# Mutating a minibinder against a MerR family copper efflux regulator

The target was a MerR family copper efflux transcriptional regulator from Betaproteobacteria.

Target sequence: MQGMNIGQAAEASGVTAKMIRHYELVGLLPAARRTEAGYRQYGDNEVHTLRFIRQARDLGFSIAEITELVSLWQNRRRSSRVVKALAESHIQALEAKAQELLAMKATLEHLVHCCHGDERPDCPIIDTLAADVAAPEPEPASDAPLGRRRKTQFQ

Starting binder sequence: PPSLKSIILAILRRILKEKFGDRWEEIYRKFEEVISDDDDDDDDEDLEEMFEAALYYIQKMAEEEQ

Structure prediction before any mutation:
Amino acid sequence: MQGMNIGQAAEASGVTAKMIRHYELVGLLPAARRTEAGYRQYGDNEVHTLRFIRQARDLGFSIAEITELVSLWQNRRRSSRVVKALAESHIQALEAKAQELLAMKATLEHLVHCCHGDERPDCPIIDTLAADVAAPEPEPASDAPLGRRRKTQFQ
Amino acid sequence: PPSLKSIILAILRRILKEKFGDRWEEIYRKFEEVISDDDDDDDDEDLEEMFEAALYYIQKMAEEEQ
Repeated sequence: MQGMNIGQAAEASGVTAKMIRHYELVGLLPAARRTEAGYRQYGDNEVHTLRFIRQARDLGFSIAEITELVSLWQNRRRSSRVVKALAESHIQALEAKAQELLAMKATLEHLVHCCHGDERPDCPIIDTLAADVAAPEPEPASDAPLGRRRKTQFQ
Repeated sequence: PPSLKSIILAILRRILKEKFGDRWEEIYRKFEEVISDDDDDDDDEDLEEMFEAALYYIQKMAEEEQ
């Protein structure tokens, strides 16, 4: 069976030609065979590997996890226990990310609730995003004729 | 204004110089050639994945040399 060029492999795998070259560069995909004219040649094995990588990417696996999954997938006697443990660890990572997103959402909901939502330029949403401090501190009363030495309470 | 592609390449150049000394330019040129290729559409997700993959494999290469 004659091999595919990189454009055909990209179409068959759903991975762009640029990403295919990058995966070869970093060693996630073996270097492509070359024709006598020097063009890259891809077979069914490479396309299946690329589809596997794409599907793992779509599930949010990291490059380190994808590298391990590709290795396990290529091992004909792989243990489903090891693959399941990797997937369970990833589910926990996804749960942690979901909780982080919910916390971000709750923060914005609070800021929106505190915002007057009119034409005035002052808005707690913008103030919070622009601020470099955790919270405002009360200003002590100062005598008019002499500035007092003051410490920033953020230290 | 710096593009995401240019930022990624600048970071990779600095990391490669730090980890590989005199060999940095050879390795960098290989990444630059693929990442800078104008023949394909780049979206930010693909660029971010290229960066993550580059960092992972650069770290692995550096560990193997030590």

All structures and effects on binding were computed rather than measured, and may be mistaken.

## Trial 1: F31->V/D37->F/A54->L

Binder F31, in helix 2, rested against target H22, L25 and V26, while A54, in helix 3, grazed H22 and V26. The binder's loop residue D37 formed a backbone hydrogen bond with target K18 and a salt bridge with R21. Together, the mutations were predicted to weaken binding greatly, and the starting design remained the parent. The variant could not be placed reliably; shrinking F31 or crowding position 54 may have spoiled the fit.

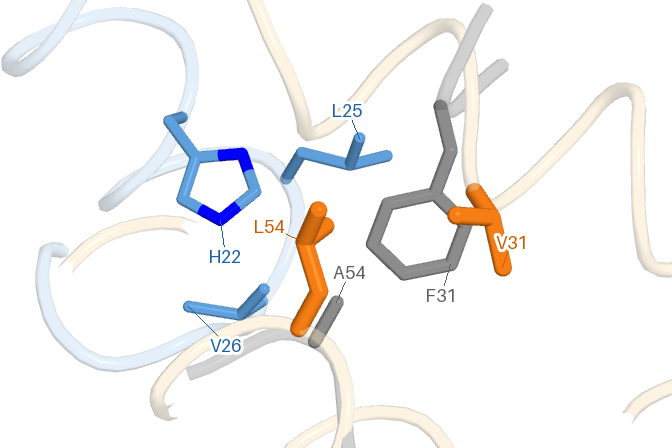
F31->V/A54->L overlaid on the parent's pose near target H22, L25 and V26, with old side chains gray, new ones orange and target residues blue. These views use one predicted model apiece and draw its polar contacts as dashes; the text goes by what most predictions agree on, which may be fewer bonds.

## Trial 2: D46->A/E52->A

In binder helix 3, D46 touched target M19 and paired with R57, while E52 contacted target I63 and hydrogen-bonded to its backbone. The alanines were predicted to weaken binding and were discarded. No dependable arrangement emerged, plausibly because a methyl group could replace neither polar interaction.

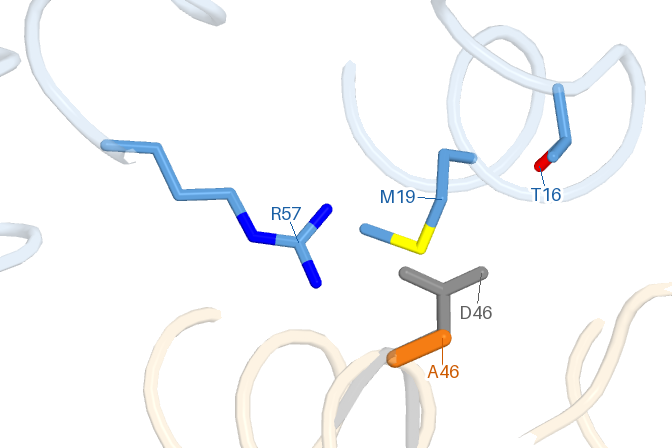
D46->A overlaid on the parent's pose near target T16, M19 and R57.

## Trial 3: E49->L/Y57->V

Binder E49, in helix 3, touched target M19, hydrogen-bonded to Y23 and formed a salt bridge with R57. Binder Y57 met target V26 and hydrogen-bonded to T67. Predicted binding hardly changed, so the parent stayed. L49 lay against target M19, R57 and I63, and V57 still reached V26, although binder F31 no longer did. The lost polar bonds were apparently dispensable, or offset by hydrophobic contact.

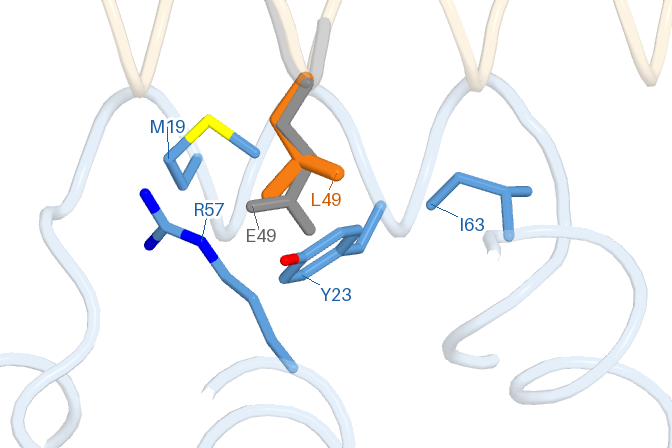
E49->L among target M19, Y23, R57 and I63.

## Trial 4: E45->D/E49->R/E52->D

Along binder helix 3, E45 brushed target R57, E49 paired with it, and E52 bonded to the backbone of target I63. This combination was predicted to weaken binding severely and was dropped. Its contacts were uncertain, but R49 may have repelled target R57, and the shorter D52 may have fallen short of I63.

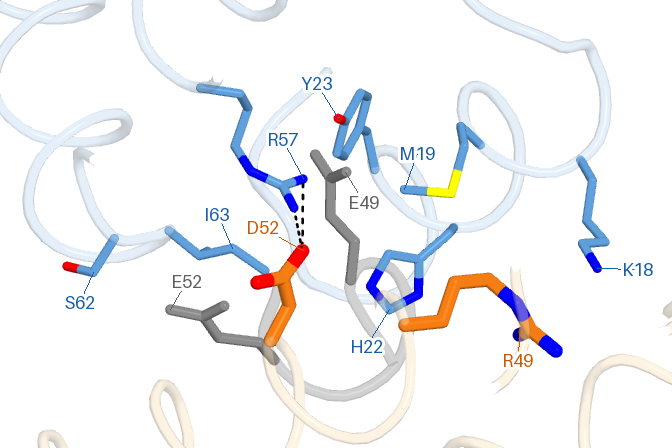
E49->R/E52->D near target M19, Y23, R57 and I63.

## Trial 5: E45->P/Y56->S

Binder E45 only skimmed target R57, whereas Y56, later in helix 3, covered target I63, A64 and T67. The parent was retained because the pair was predicted to weaken binding sharply. No convincing complex formed. Proline could have disturbed the helix, and serine offered little surface to replace the ring.

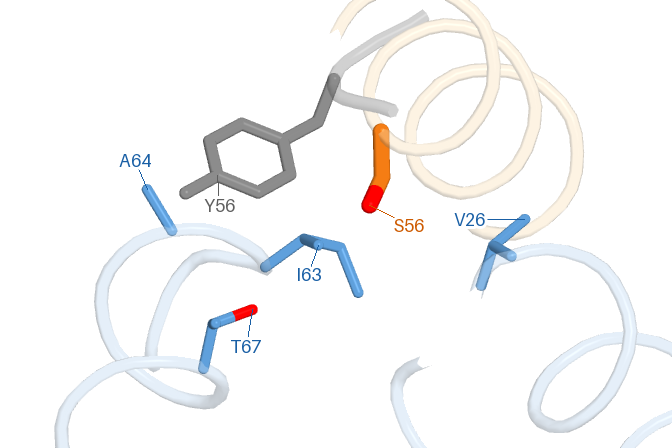
Y56->S overlaid on the parent's pose near target I63, A64 and T67.

## Trial 6: F31->Q/D37->S/E49->Q

Binder F31 occupied the target's H22, L25 and V26 patch, while D37 and E49 paired with target R21 and R57, respectively. Predicted to weaken binding greatly, these mutations were set aside. The variant's position was unresolved. A polar amide probably suited the largely hydrophobic patch poorly, though the lost charges could also have mattered.

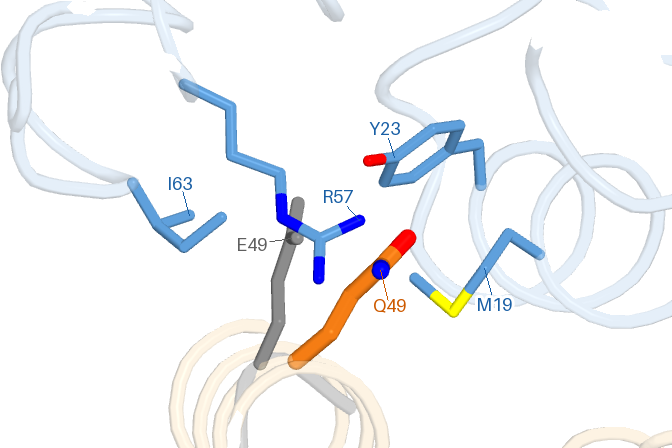
E49->Q overlaid on the parent's pose near target M19, Y23, R57 and I63.

## Trial 7: F31->L/E52->R

Binder F31 leaned on target H22, L25 and V26, and E52 accepted a hydrogen bond from the backbone of target I63. The replacements were predicted to weaken binding markedly, leaving the parent in place. No trustworthy placement resulted. Leucine lacked the ring's broad face and arginine could not accept that bond, so either might have been responsible.

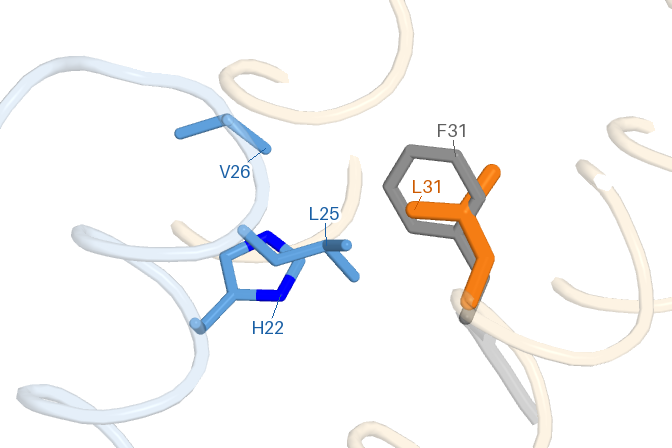
F31->L beside target H22, L25 and V26.

## Trial 8: V34->I/D37->V

Binder V34, in helix 2, touched target R21, H22 and L25, while D37 engaged target K18 and R21. The mutations were predicted to leave binding about the same and were not adopted. I34 kept the same neighbors, and V37 preserved the backbone bond to K18. Binder E33 took over the salt bridge to R21, perhaps compensating for D37, while binder Y57 lost its bond to target T67.

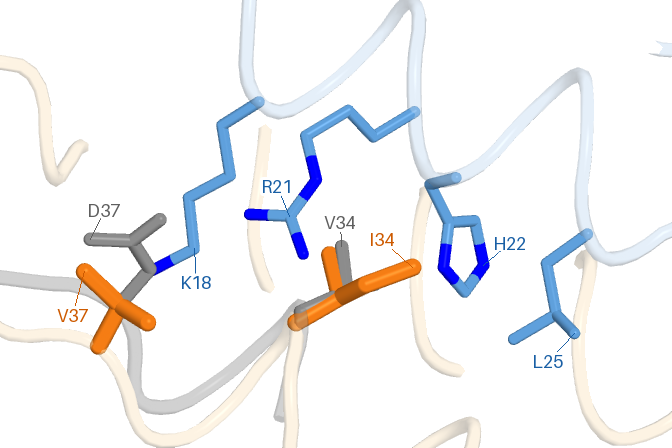
V34->I/D37->V beside target K18, R21, H22 and L25.

## Trial 9: V34->I/Y56->R

Binder V34 sat against target R21, H22 and L25, and Y56 against target I63, A64 and T67. This pairing was predicted to weaken binding greatly and was rejected. With no reliable model of the complex, contacts could not explain the loss.

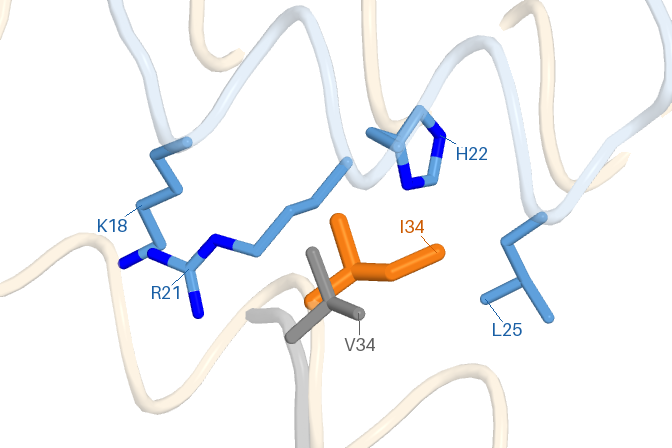
V34->I overlaid on the parent's pose near target K18, R21, H22 and L25.

## Trial 10: D37->Y/A54->L

Binder D37 bonded to target K18 and R21, and A54 lay just within reach of target H22 and V26. Enlarging both was predicted to weaken binding severely, so the parent stood. The binding geometry was uncertain. As in trial 1, an aromatic residue at 37 accompanied leucine at 54, suggesting excess bulk at one or both sites.

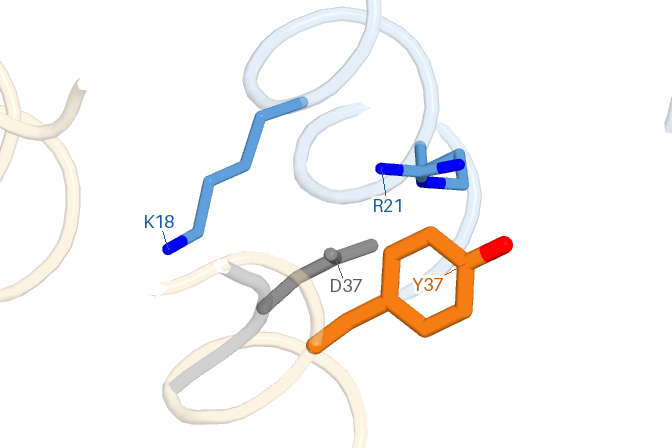
D37->Y beside target K18 and R21.

## Trial 11: D40->E/Y56->R

The binder's loop residue D40 lightly contacted target A17 and K18, while Y56 covered target I63, A64 and T67. These mutations were predicted to strengthen binding, and the variant became the parent.

E40 lay against target A17 and hydrogen-bonded to T16 and the backbone of A17 and K18. R56 retained contact with I63 and A64. Binder E49 also reached I63, while Y57 lost its bond to T67. Glutamate's extra length probably brought its charge to the start of a target helix, where free backbone amides favor acidic partners. Neither mutation was tested alone, however.

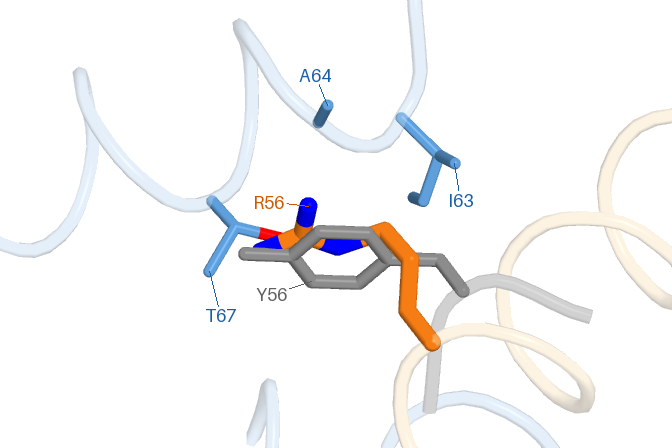
Y56->R beside target I63, A64 and T67.

## Trial 12: E40->T/M50->D/A53->L

Binder E40 capped that target helix. In binder helix 3, M50 nestled among target K18, M19 and H22, and A53 met target V26 and I63. Changing all three was predicted to weaken binding greatly, and none was kept. The variant found no credible placement; a lost cap, a buried charge at 50 and crowding at 53 were all possible causes.

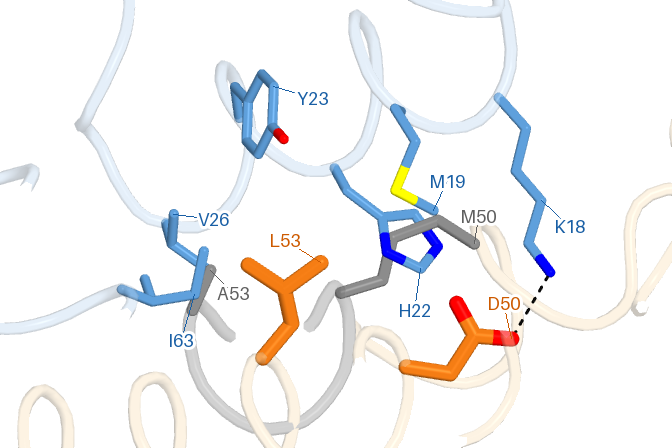
M50->D/A53->L among target K18, M19, H22, V26 and I63.

## Trial 13: D44->E/D46->Y

Early in binder helix 3, D44 had no lasting target contact, whereas D46 touched target M19 and paired with R57. The mutations were predicted to weaken binding sharply and were abandoned. New contacts could not be assigned, but losing the D46 salt bridge, as in trial 2, seemed the likelier cause.

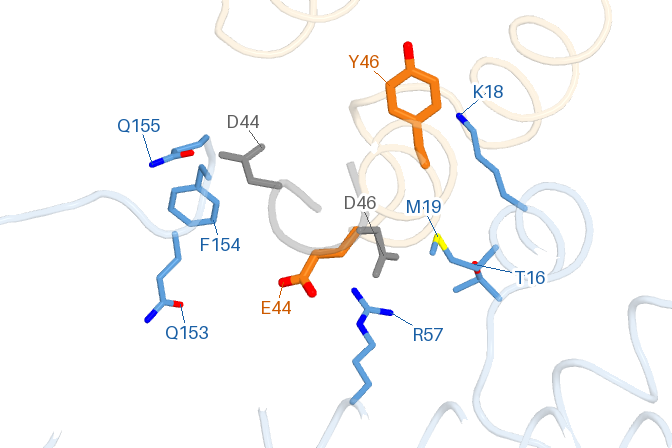
D44->E/D46->Y overlaid on the parent's pose near target T16, K18, M19 and R57.

## Trial 14: K30->P/E49->T

Binder K30, in helix 2, touched target L25. Binder E49 contacted target M19 and I63, hydrogen-bonded to Y23 and paired with R57. A new parent resulted, as the pair was predicted to strengthen binding. P30 still met L25, while T49 touched M19 and hydrogen-bonded to R57, giving up Y23, I63 and the salt bridge. These reduced contacts did not explain the gain.

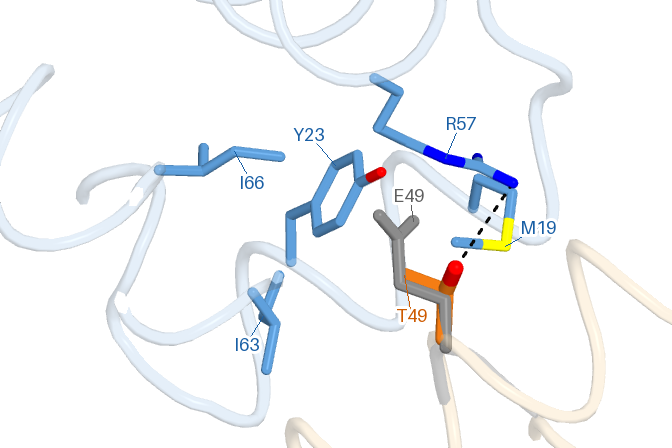
E49->T among target M19, Y23, R57 and I63.

## Trial 15: I11->T/V34->I/E45->D

Binder I11, in helix 1, made no persistent target contact. V34 now touched target R21 and H22, and E45 grazed target R57. The trio was predicted to strengthen binding and was carried forward. T11 and D45 gained no contacts, but I34 added target L25, while binder I35 lost target H22. Fuller packing at 34 may have helped, although trials 8 and 9 suggested that any benefit depended on context.

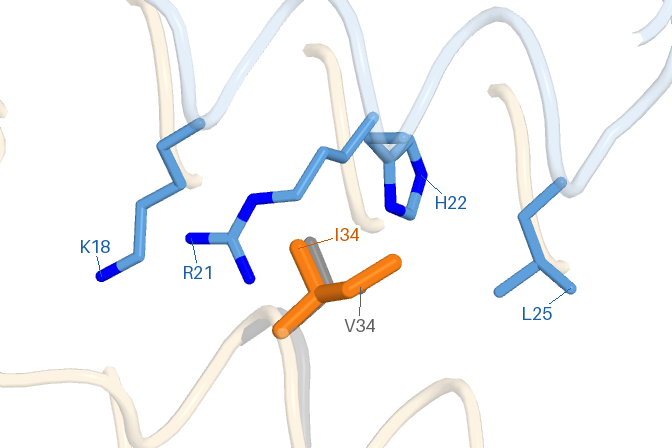
V34->I beside target K18, R21, H22 and L25.

## Trial 16: D42->P/E48->L/A54->S

The binder's loop residue D42 formed a salt bridge with target K18. In helix 3, E48 had no stable target partner, and A54 brushed target H22 and V26. Predicted binding was essentially unchanged, and the parent was kept.

P42 touched K18 without the salt bridge, and S54 hydrogen-bonded to H22. Binder E40 gained a backbone bond to K18 and T49 reached target I63, but F31 lost H22 and V26. Gains and losses may have canceled.

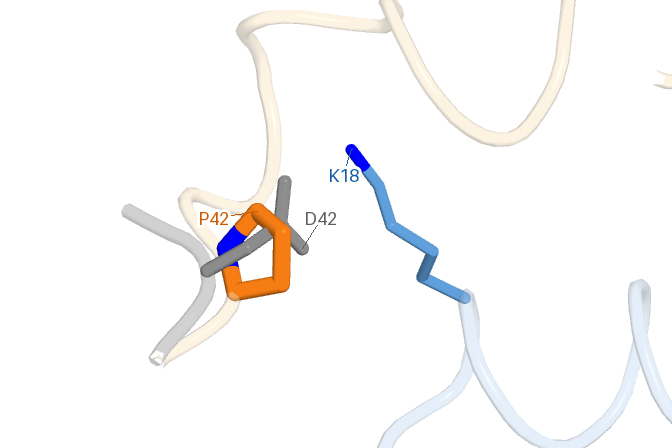
D42->P beside target K18.

## The combination I11->T/K30->P/V34->I/D40->E/E45->D/E49->T/Y56->R

The best design came from trial 15. Its accumulated mutations were predicted to strengthen binding greatly over the start, and its interface was modeled with confidence.

Final binder sequence: PPSLKSIILATLRRILKEKFGDRWEEIYRPFEEIISDDDEDDDDDDLETMFEAALRYIQKMAEEEQ

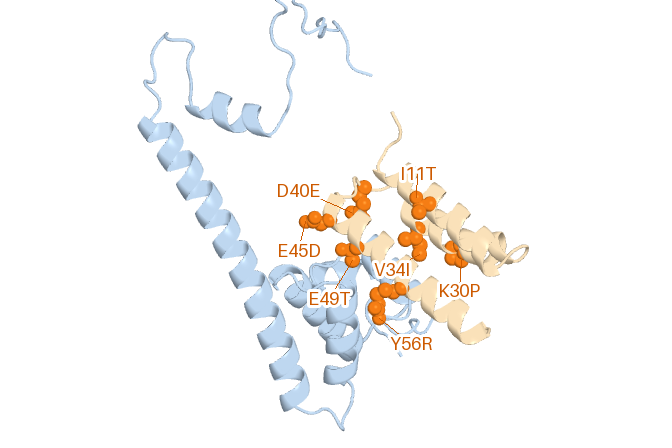
The final complex, with the target pale blue, the binder pale orange and side chains differing from the start as orange spheres.

The predictions favored a hydrophobic center: binder F31 and I34 against target H22 and L25, M50 against M19 and H22, and a small A53 against V26 and I63. Around it, acidic binder residues D37, D42 and D46 paired with target R21, K18 and R57, respectively, with D46 appearing the least replaceable. Glutamate at binder position 40 with arginine at 56, and proline at 30 with threonine at 49, were favored as pairs, although the E40 cap was not among the final design's main contacts.

The predictions disfavored variants that replaced binder F31, D46 or E52, enlarged A53 or A54 to leucine, or placed an aromatic ring at 37, arginine at 49, aspartate at 50 or serine at 56. Because every trial combined mutations, each of these preferences remained an inference.